Mutating an antibody Fv against a Sutterella UPF0033 protein

The target was a UPF0033 domain-containing protein from Sutterella, possibly a single domain of it.

Target: MTETLEVVDLCLPGLNCPMPVLRAKKALAKMAGGTLLRVVSTDRHSLADLAEFCRQTGHELVSQNTDEAAGEYVTVIRRRED

Starting Fv, numbered sequentially along each chain: VH: DVQLQESGPSLVKPSQTLSLTCSVTGDSVSSFLWSWIRKFPGNRLEYMGYVAPSGYTDYNPSLKSRISITRDTSKNQYYLDLNSVTTEDTATYYCANYFYEYWGQGTLVTVSA VL: DIVLTQSPATLSVTPGNSVSLSCRASQSVDDDLHWYQQKSHESPRLLIKYASIRHSGIPSRFRGRGRGTRFRLSINSVETEDFGMYFCQQTGVLRITFGGGTKLEIK

Backbone model:
Amino acid sequence: MTETLEVVDLCLPGLNCPMPVLRAKKALAKMAGGTLLRVVSTDRHSLADLAEFCRQTGHELVSQNTDEAAGEYVTVIRRRED
Amino acid sequence: DVQLQESGPSLVKPSQTLSLTCSVTGDSVSSFLWSWIRKFPGNRLEYMGYVAPSGYTDYNPSLKSRISITRDTSKNQYYLDLNSVTTEDTATYYCANYFYEYWGQGTLVTVSA
Amino acid sequence: DIVLTQSPATLSVTPGNSVSLSCRASQSVDDDLHWYQQKSHESPRLLIKYASIRHSGIPSRFRGRGRGTRFRLSINSVETEDFGMYFCQQTGVLRITFGGGTKLEIK
């Protein structure tokens, strides 16, 4: 069966360190465990910052992708259970 | 589990630099945002600043000309230097992660001739 | 900077009664408002995050509400371990600020 359909999109154009992490943390605090957050940032530092955030908090880093032509950096995070 | 511990002198003379160390266990100082906060007599809390994983810092504007926050990843510590202190800098100093879920125990620093 | 004004400065209560603490922001912080408890000789403890979400391990007698500029922390049936200082904090802008605190003391 397909897992939960809930994917929360968080688009953060123009926001620089540390704002992508702060916005992601806020969104995850309001989400159910196991659901997905997709963060789209224009700050290339967001990839490293969000990866470290996941490691520290226990949220699962599902994927990271870069579209250099569009200047977009995408991180997908699965909200930890609890 | 993350634990933080402040250390440094409890008495500093006016015009000197207040230097404090935060020792972190259970996580890396290179792995997130780490901050300093102080509590004045009368219980007012003041955010002082933080250091990010990239090494970037942000400081409270009221302290910007006097404050420096640095880190040493090999010792898993980060530091506060506050220059040119006066008696008004007497406070209990805390280290904490940026989201304030983990705090050190606090260390009282008295600035007195 | 965003000024957070807490009231009252001191609140005296008999255990078993309920109280409400106020925090007012000088400009909107949406729901980026958090509440901390600090007992004597202890570091602050996070109680409520994002105005209304209890932090892990916080008893249900603590409840936060509000959005924008006006926020309240309620404590139903105050217990003896609840006495101490309570601070609000905003993270709606990068320059984080704290309120002046409310002291909750035994009547």

All structures and effects described here were predicted by computation, and none was measured by experiment.

The first variant combined VH E101G with VL D30S+Y50A. VH E101 in CDR-H3 had formed a salt bridge with target K25, VL D30 in CDR-L1 had paired with target K26, and VL Y50 in CDR-L2 had rested against target K26 and A29. The combination seemed to diminish predicted affinity severely, and no reliable complex emerged. Stripping both charge and aromatic surface from around a lysine-rich helix probably cost too much.

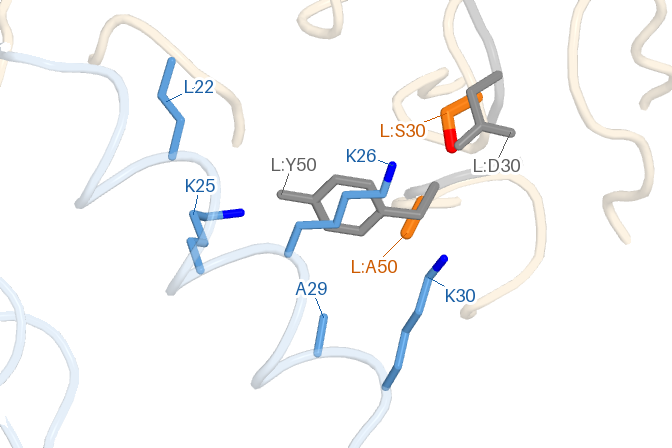
VL Y50A+D30S overlaid on the earlier pose near target K25, K26 and A29, with old side chains gray, new ones orange and target residues blue. The close-ups each come from a single predicted structure, whose polar contacts are dashed; only those that persist from model to model count as bonds in the text.

Next came VH F32M+F99Y with VL I53G. VH F32 in CDR-H1 had contacted target F53 and Q56, VH F99 in CDR-H3 had touched target L22 and K25, and VL I53 in CDR-L2 had covered target A29. Relative to the starting design, the set was predicted to disfavor complex formation strongly. Its placement was uncertain, perhaps because several nonpolar contacts were disturbed together.

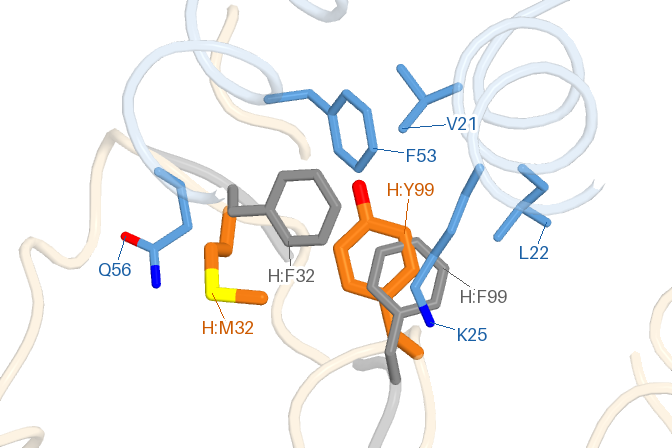
VH F99Y+F32M with target L22, K25, F53 and Q56.

VH S28D+F99L with VL D31T changed a CDR-H1 serine that grazed target R55, the phenylalanine against target L22 and K25, and a CDR-L1 aspartate bridging target K26 and K30. This variant was predicted to underperform the starting design badly, with no trustworthy binding mode. Losing the aspartate's charge was a plausible cause, though it was not isolated.

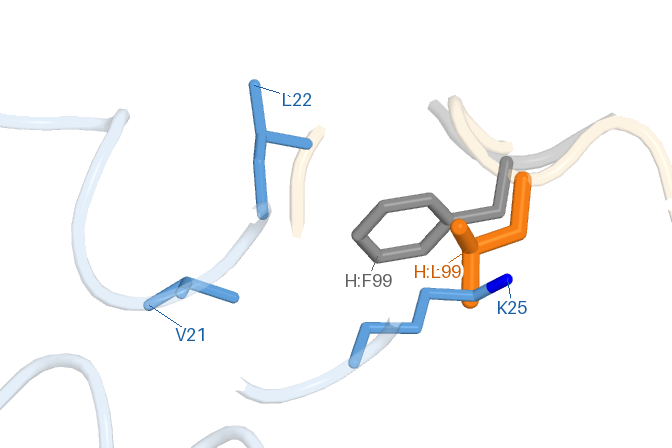
VH F99L superimposed on the earlier pose beside target V21, L22 and K25.

In VH W34H with VL D32V+Y50M, the CDR-H1 tryptophan had only brushed target Q56. VL D32 had lain against target K26 and formed a salt bridge with it, while VL Y50 flanked the same lysine. With these mutations, the complex was expected to form far less readily. The model could not place the Fv convincingly, possibly because target K26 had lost both an acid and an aromatic neighbor.

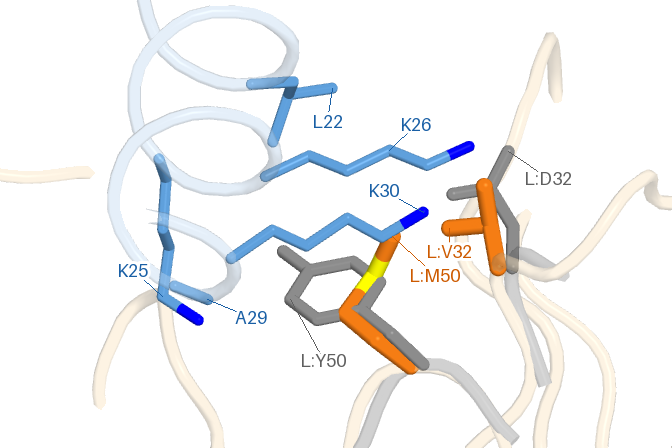
VL Y50M+D32V laid onto the earlier pose around target K25, K26 and A29.

Another variant joined VH S31G+Y56I to VL G92Y. VH S31 in CDR-H1 had touched target E52 and hydrogen-bonded to target R55. Neither VH Y56 in CDR-H2 nor VL G92 in CDR-L3 had made a consistent contact. As I read it, this was a predicted gain for binding, and it became the current lead. VH G31 only skimmed target E52, R55 and Q56, VH I56 grazed target H45, and VL Y92 made no lasting contact. These contacts did not explain the gain.

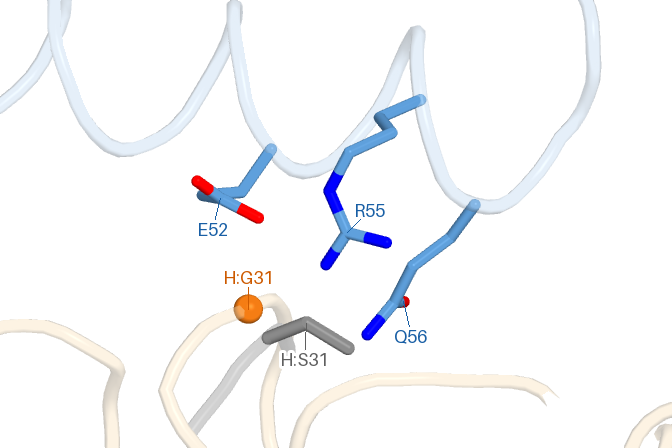
VH S31G beside target E52, R55 and Q56.

VH S54T altered a CDR-H2 serine that lightly touched target H45. With it present, the modelled grip on the target held about steady, so the lead was retained. Threonine sat more fully against the histidine, but an extra methyl group apparently added little.

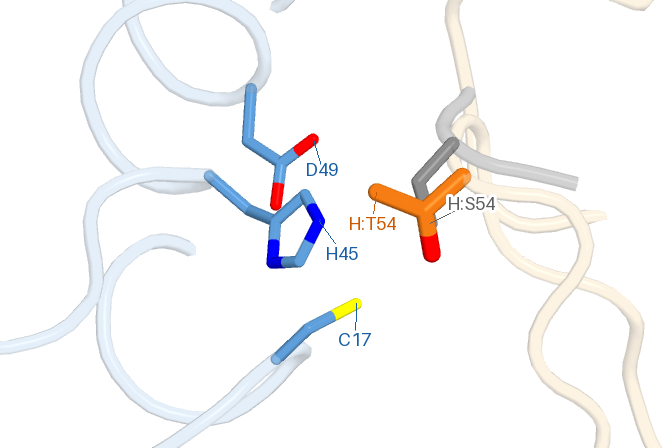
VH S54T near target C17, H45 and D49.

VH S30G+I56V+Y98S changed marginal contacts with target E52 and H45, respectively, and a CDR-H3 tyrosine resting on target L22. Together they seemed to leave predicted affinity intact and were not carried forward. VH G30 brushed target Q56, VH V56 met target C17, and VH S98 grazed target K25, while VH F32 picked up target P18. The new nonpolar contacts may have offset the missing ring.

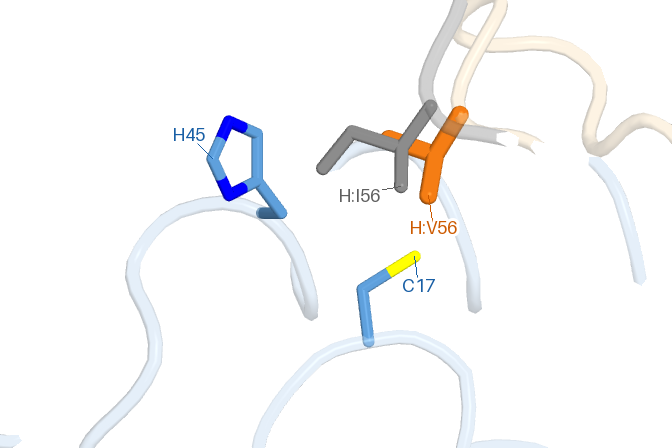
VH I56V with target C17 and H45.

VL Y50F removed just the hydroxyl from the ring lying against target K26 and A29. Relative to the current lead, it was predicted to disfavor complex formation and was dropped. Phenylalanine kept those contacts and added target K25, but VH F99 lost a contact it had with target V21. A polar tip may suit these lysine-rich surroundings, although no lost hydrogen bond accounted for the result.

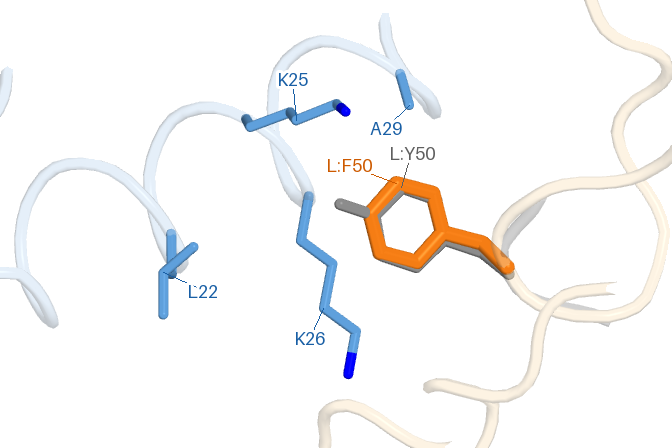
VL Y50F among target L22, K25, K26 and A29.

VH S54R returned to the serine at the edge of target H45. The resulting Fv outperformed the current lead in predicted binding and replaced it. Arginine lay along the histidine and formed a salt bridge with target D49. Elsewhere, VH F32 gained target P18 and VH I56 gained target C17, while VH Y50 left target P18 and VH F99 left target V21. Reach and positive charge probably supplied what threonine had not.

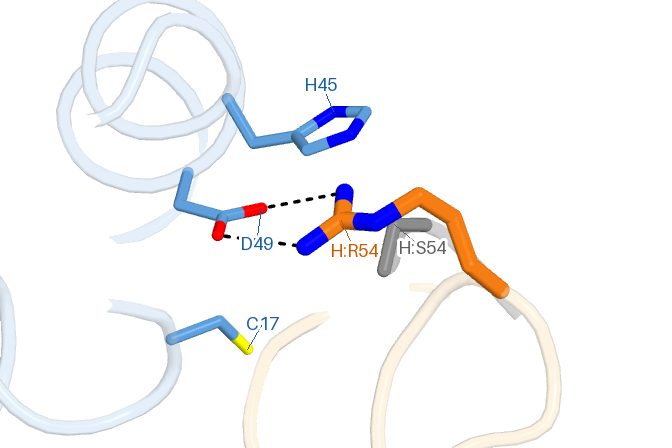
VH S54R alongside target C17, H45 and D49.

VH G31E+F99Y was then paired with VL D31N. The glycine had skimmed target E52 and Q56, the phenylalanine had contacted target K25 and F53, and the aspartate had bridged target K26 and K30. The complex was predicted to form much less readily, and no dependable arrangement was found. Putting an acid near target E52 while removing one from the lysines may have worsened the electrostatics at both places.

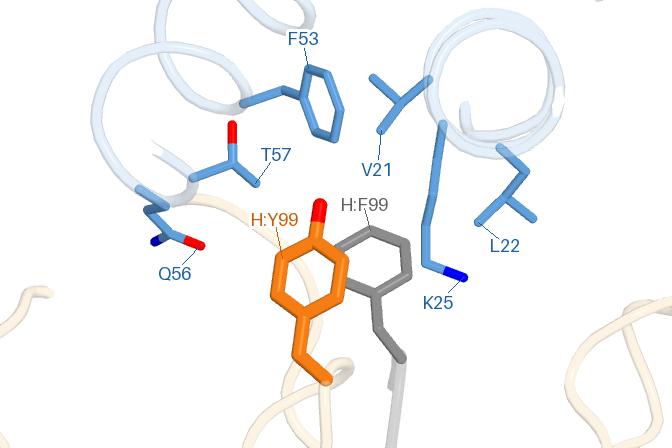
VH F99Y with target V21, L22, K25 and F53.

VH E101F replaced the glutamate paired with target K25. To my eye, this was a loss for predicted binding, and the lead stood. The ring hardly reached the lysine, and although VH F32 gained a contact with target D49, VH D27 in CDR-H1 lost its salt bridge to target R55. Nonpolar bulk seemed a poor substitute for a complementary charge.

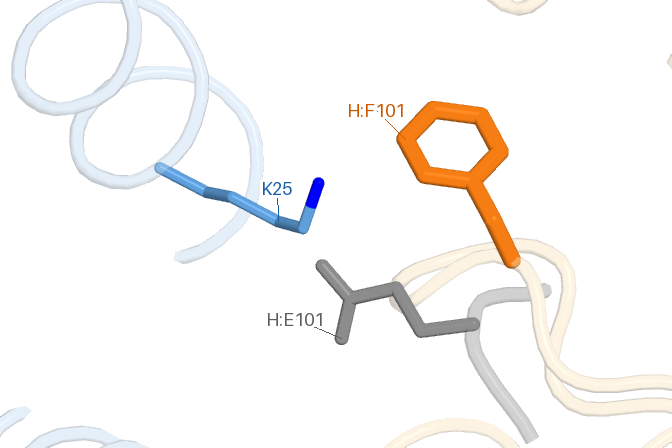
VH E101F next to target K25.

The next variant carried VH F32T+R54N+Y98L. By then VH F32 contacted target P18, V21 and L22, with a backbone hydrogen bond to target Q56. VH R54 engaged target H45 and D49, and VH Y98 touched target L22. With these mutations, the predicted hold loosened greatly. Threonine kept only target Q56, asparagine merely brushed target C17 and H45, and leucine made no stable contact. VH Y50 regained target P18, but VH I56 lost target C17. Giving up hydrophobic coverage along with the salt bridge was the likely cost.

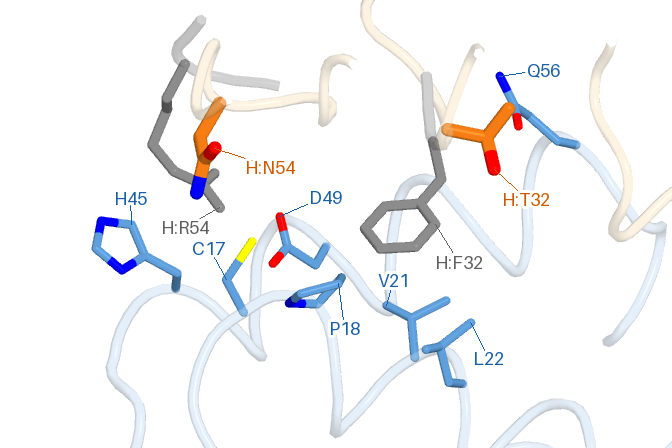
VH F32T+R54N with target P18, V21, L22, H45, D49 and Q56.

VH G31Q+F32T with VL D31N changed the glycine near target E52 and Q56, the ring over target P18, V21 and L22, and the acid between target K26 and K30. This set seemed to diminish predicted affinity sharply, leaving no credible docked structure. The hydrophobic patch and the lysines may both have been left poorly matched.

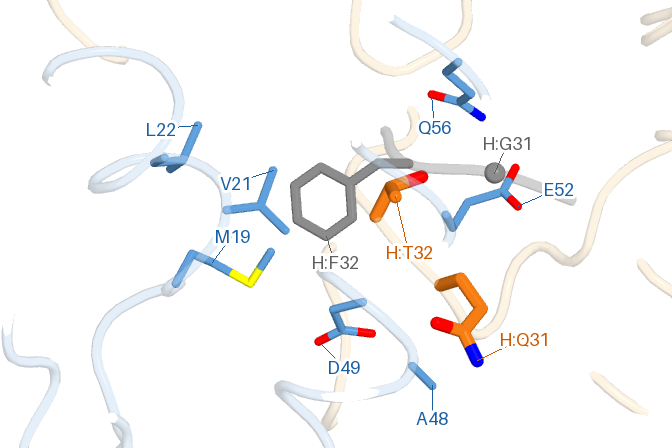
VH F32T+G31Q near target V21, L22, E52 and Q56.

VH G31P+F32L+F99I replaced that same glycine and ring, plus the phenylalanine against target K25 and F53. Relative to the current lead, predicted complex formation was essentially unaffected, and the mutations were not kept. Proline grazed target Q56, leucine met target V21, E52 and F53, and isoleucine made a backbone hydrogen bond to target K25. VH D27 lost its hold on target R55 and Q56, but VH S30 and Y98 gained backbone hydrogen bonds to target Q56 and K25, respectively, and VH Y50 recovered target P18. Aromatic rings thus appeared replaceable here, perhaps because other contacts compensated.

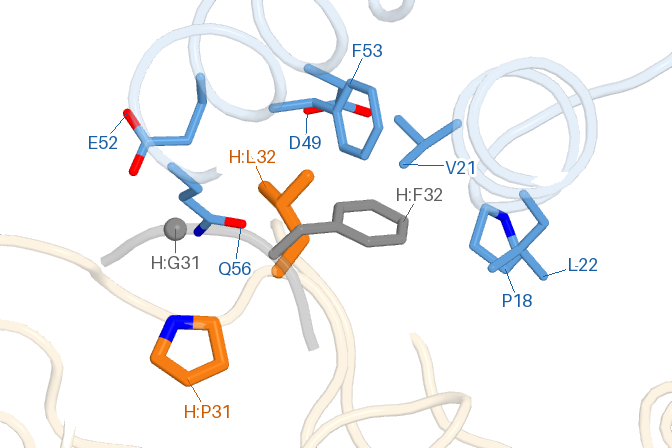
VH F32L+G31P among target V21, E52, F53 and Q56.

VH D58N with VL T91I+I96T changed CDR-H2 and CDR-L3 residues that had no persistent contact with the target. This Fv outperformed the current lead in modelled binding and took its place. The new residues made no persistent contact either. An indirect effect on loop shape or VH–VL pairing was possible, but the contacts gave no explanation.

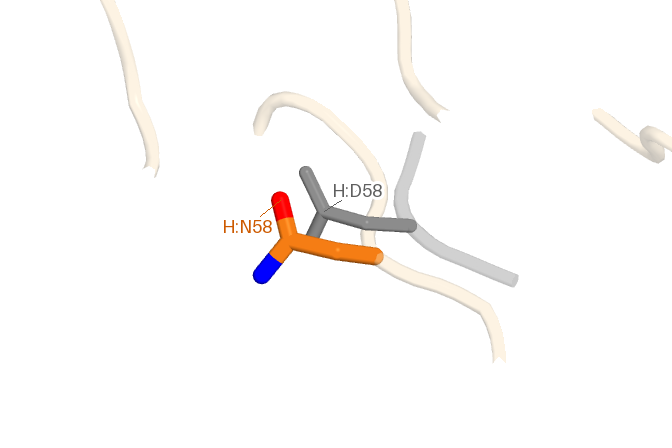
VH D58N, with no target residue close enough to be drawn.

VL D31P changed only the aspartate bridging target K26 and K30. The complex was expected to form far less readily, and the lead was kept. The Fv adopted a different pose, with proline against target R80. The aspartate may have helped fix the orientation, consistent with the poor showing of every variant lacking it, although proline could also have distorted the loop.

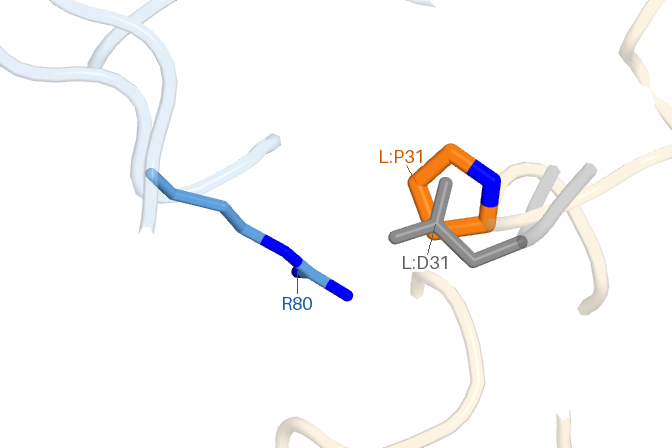
VL D31P beside target R80, with the old binder laid onto the new pose.

The best design overall carried VH S31G+S54R+Y56I+D58N and VL T91I+G92Y+I96T. Its predicted binding was far better than that of the start, and its interface was modelled with confidence.

Final Fv: VH: DVQLQESGPSLVKPSQTLSLTCSVTGDSVSGFLWSWIRKFPGNRLEYMGYVAPRGITNYNPSLKSRISITRDTSKNQYYLDLNSVTTEDTATYYCANYFYEYWGQGTLVTVSA VL: DIVLTQSPATLSVTPGNSVSLSCRASQSVDDDLHWYQQKSHESPRLLIKYASIRHSGIPSRFRGRGRGTRFRLSINSVETEDFGMYFCQQIYVLRTTFGGGTKLEIK

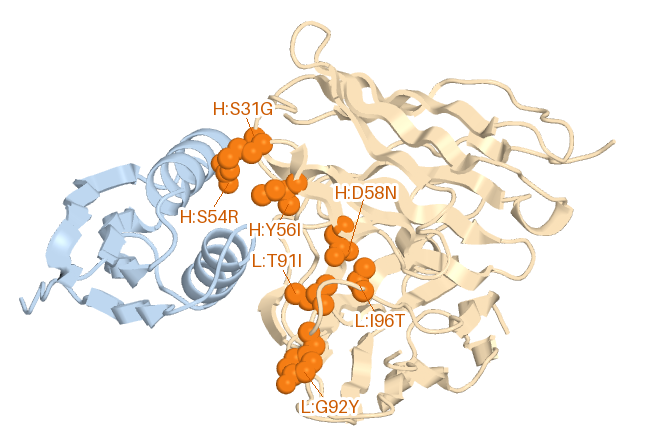
The whole final complex, with the target pale blue, the binder pale orange and side chains that differ from the start as orange spheres.

Taken together, the predictions favored acids facing the target's basic helix: VH E101 for K25, and VL D30, D31 and D32 for K26, with VL D31 also reaching K30. Single mutations supported VH E101 and VL D31 directly. Beside these, tyrosine was preferred at VL 50, against target K26 and A29, with VL I53 covering target A29 and K30.

The target's nonpolar surface at C17, P18, V21, L22 and F53 was matched by hydrophobic side chains, chiefly VH F32 and F99, helped by VH L33, VH I56 and VL L94. Target H45 and D49 favored a long, positive arginine at VH 54, while VH D27 hydrogen-bonded to target Q56. The predictions argued against neutralizing the acids, placing proline at VL 31 or removing the VL Y50 hydroxyl and, less certainly, against a small polar residue at VH 32 or tyrosine at VH 99, both tried only in combinations.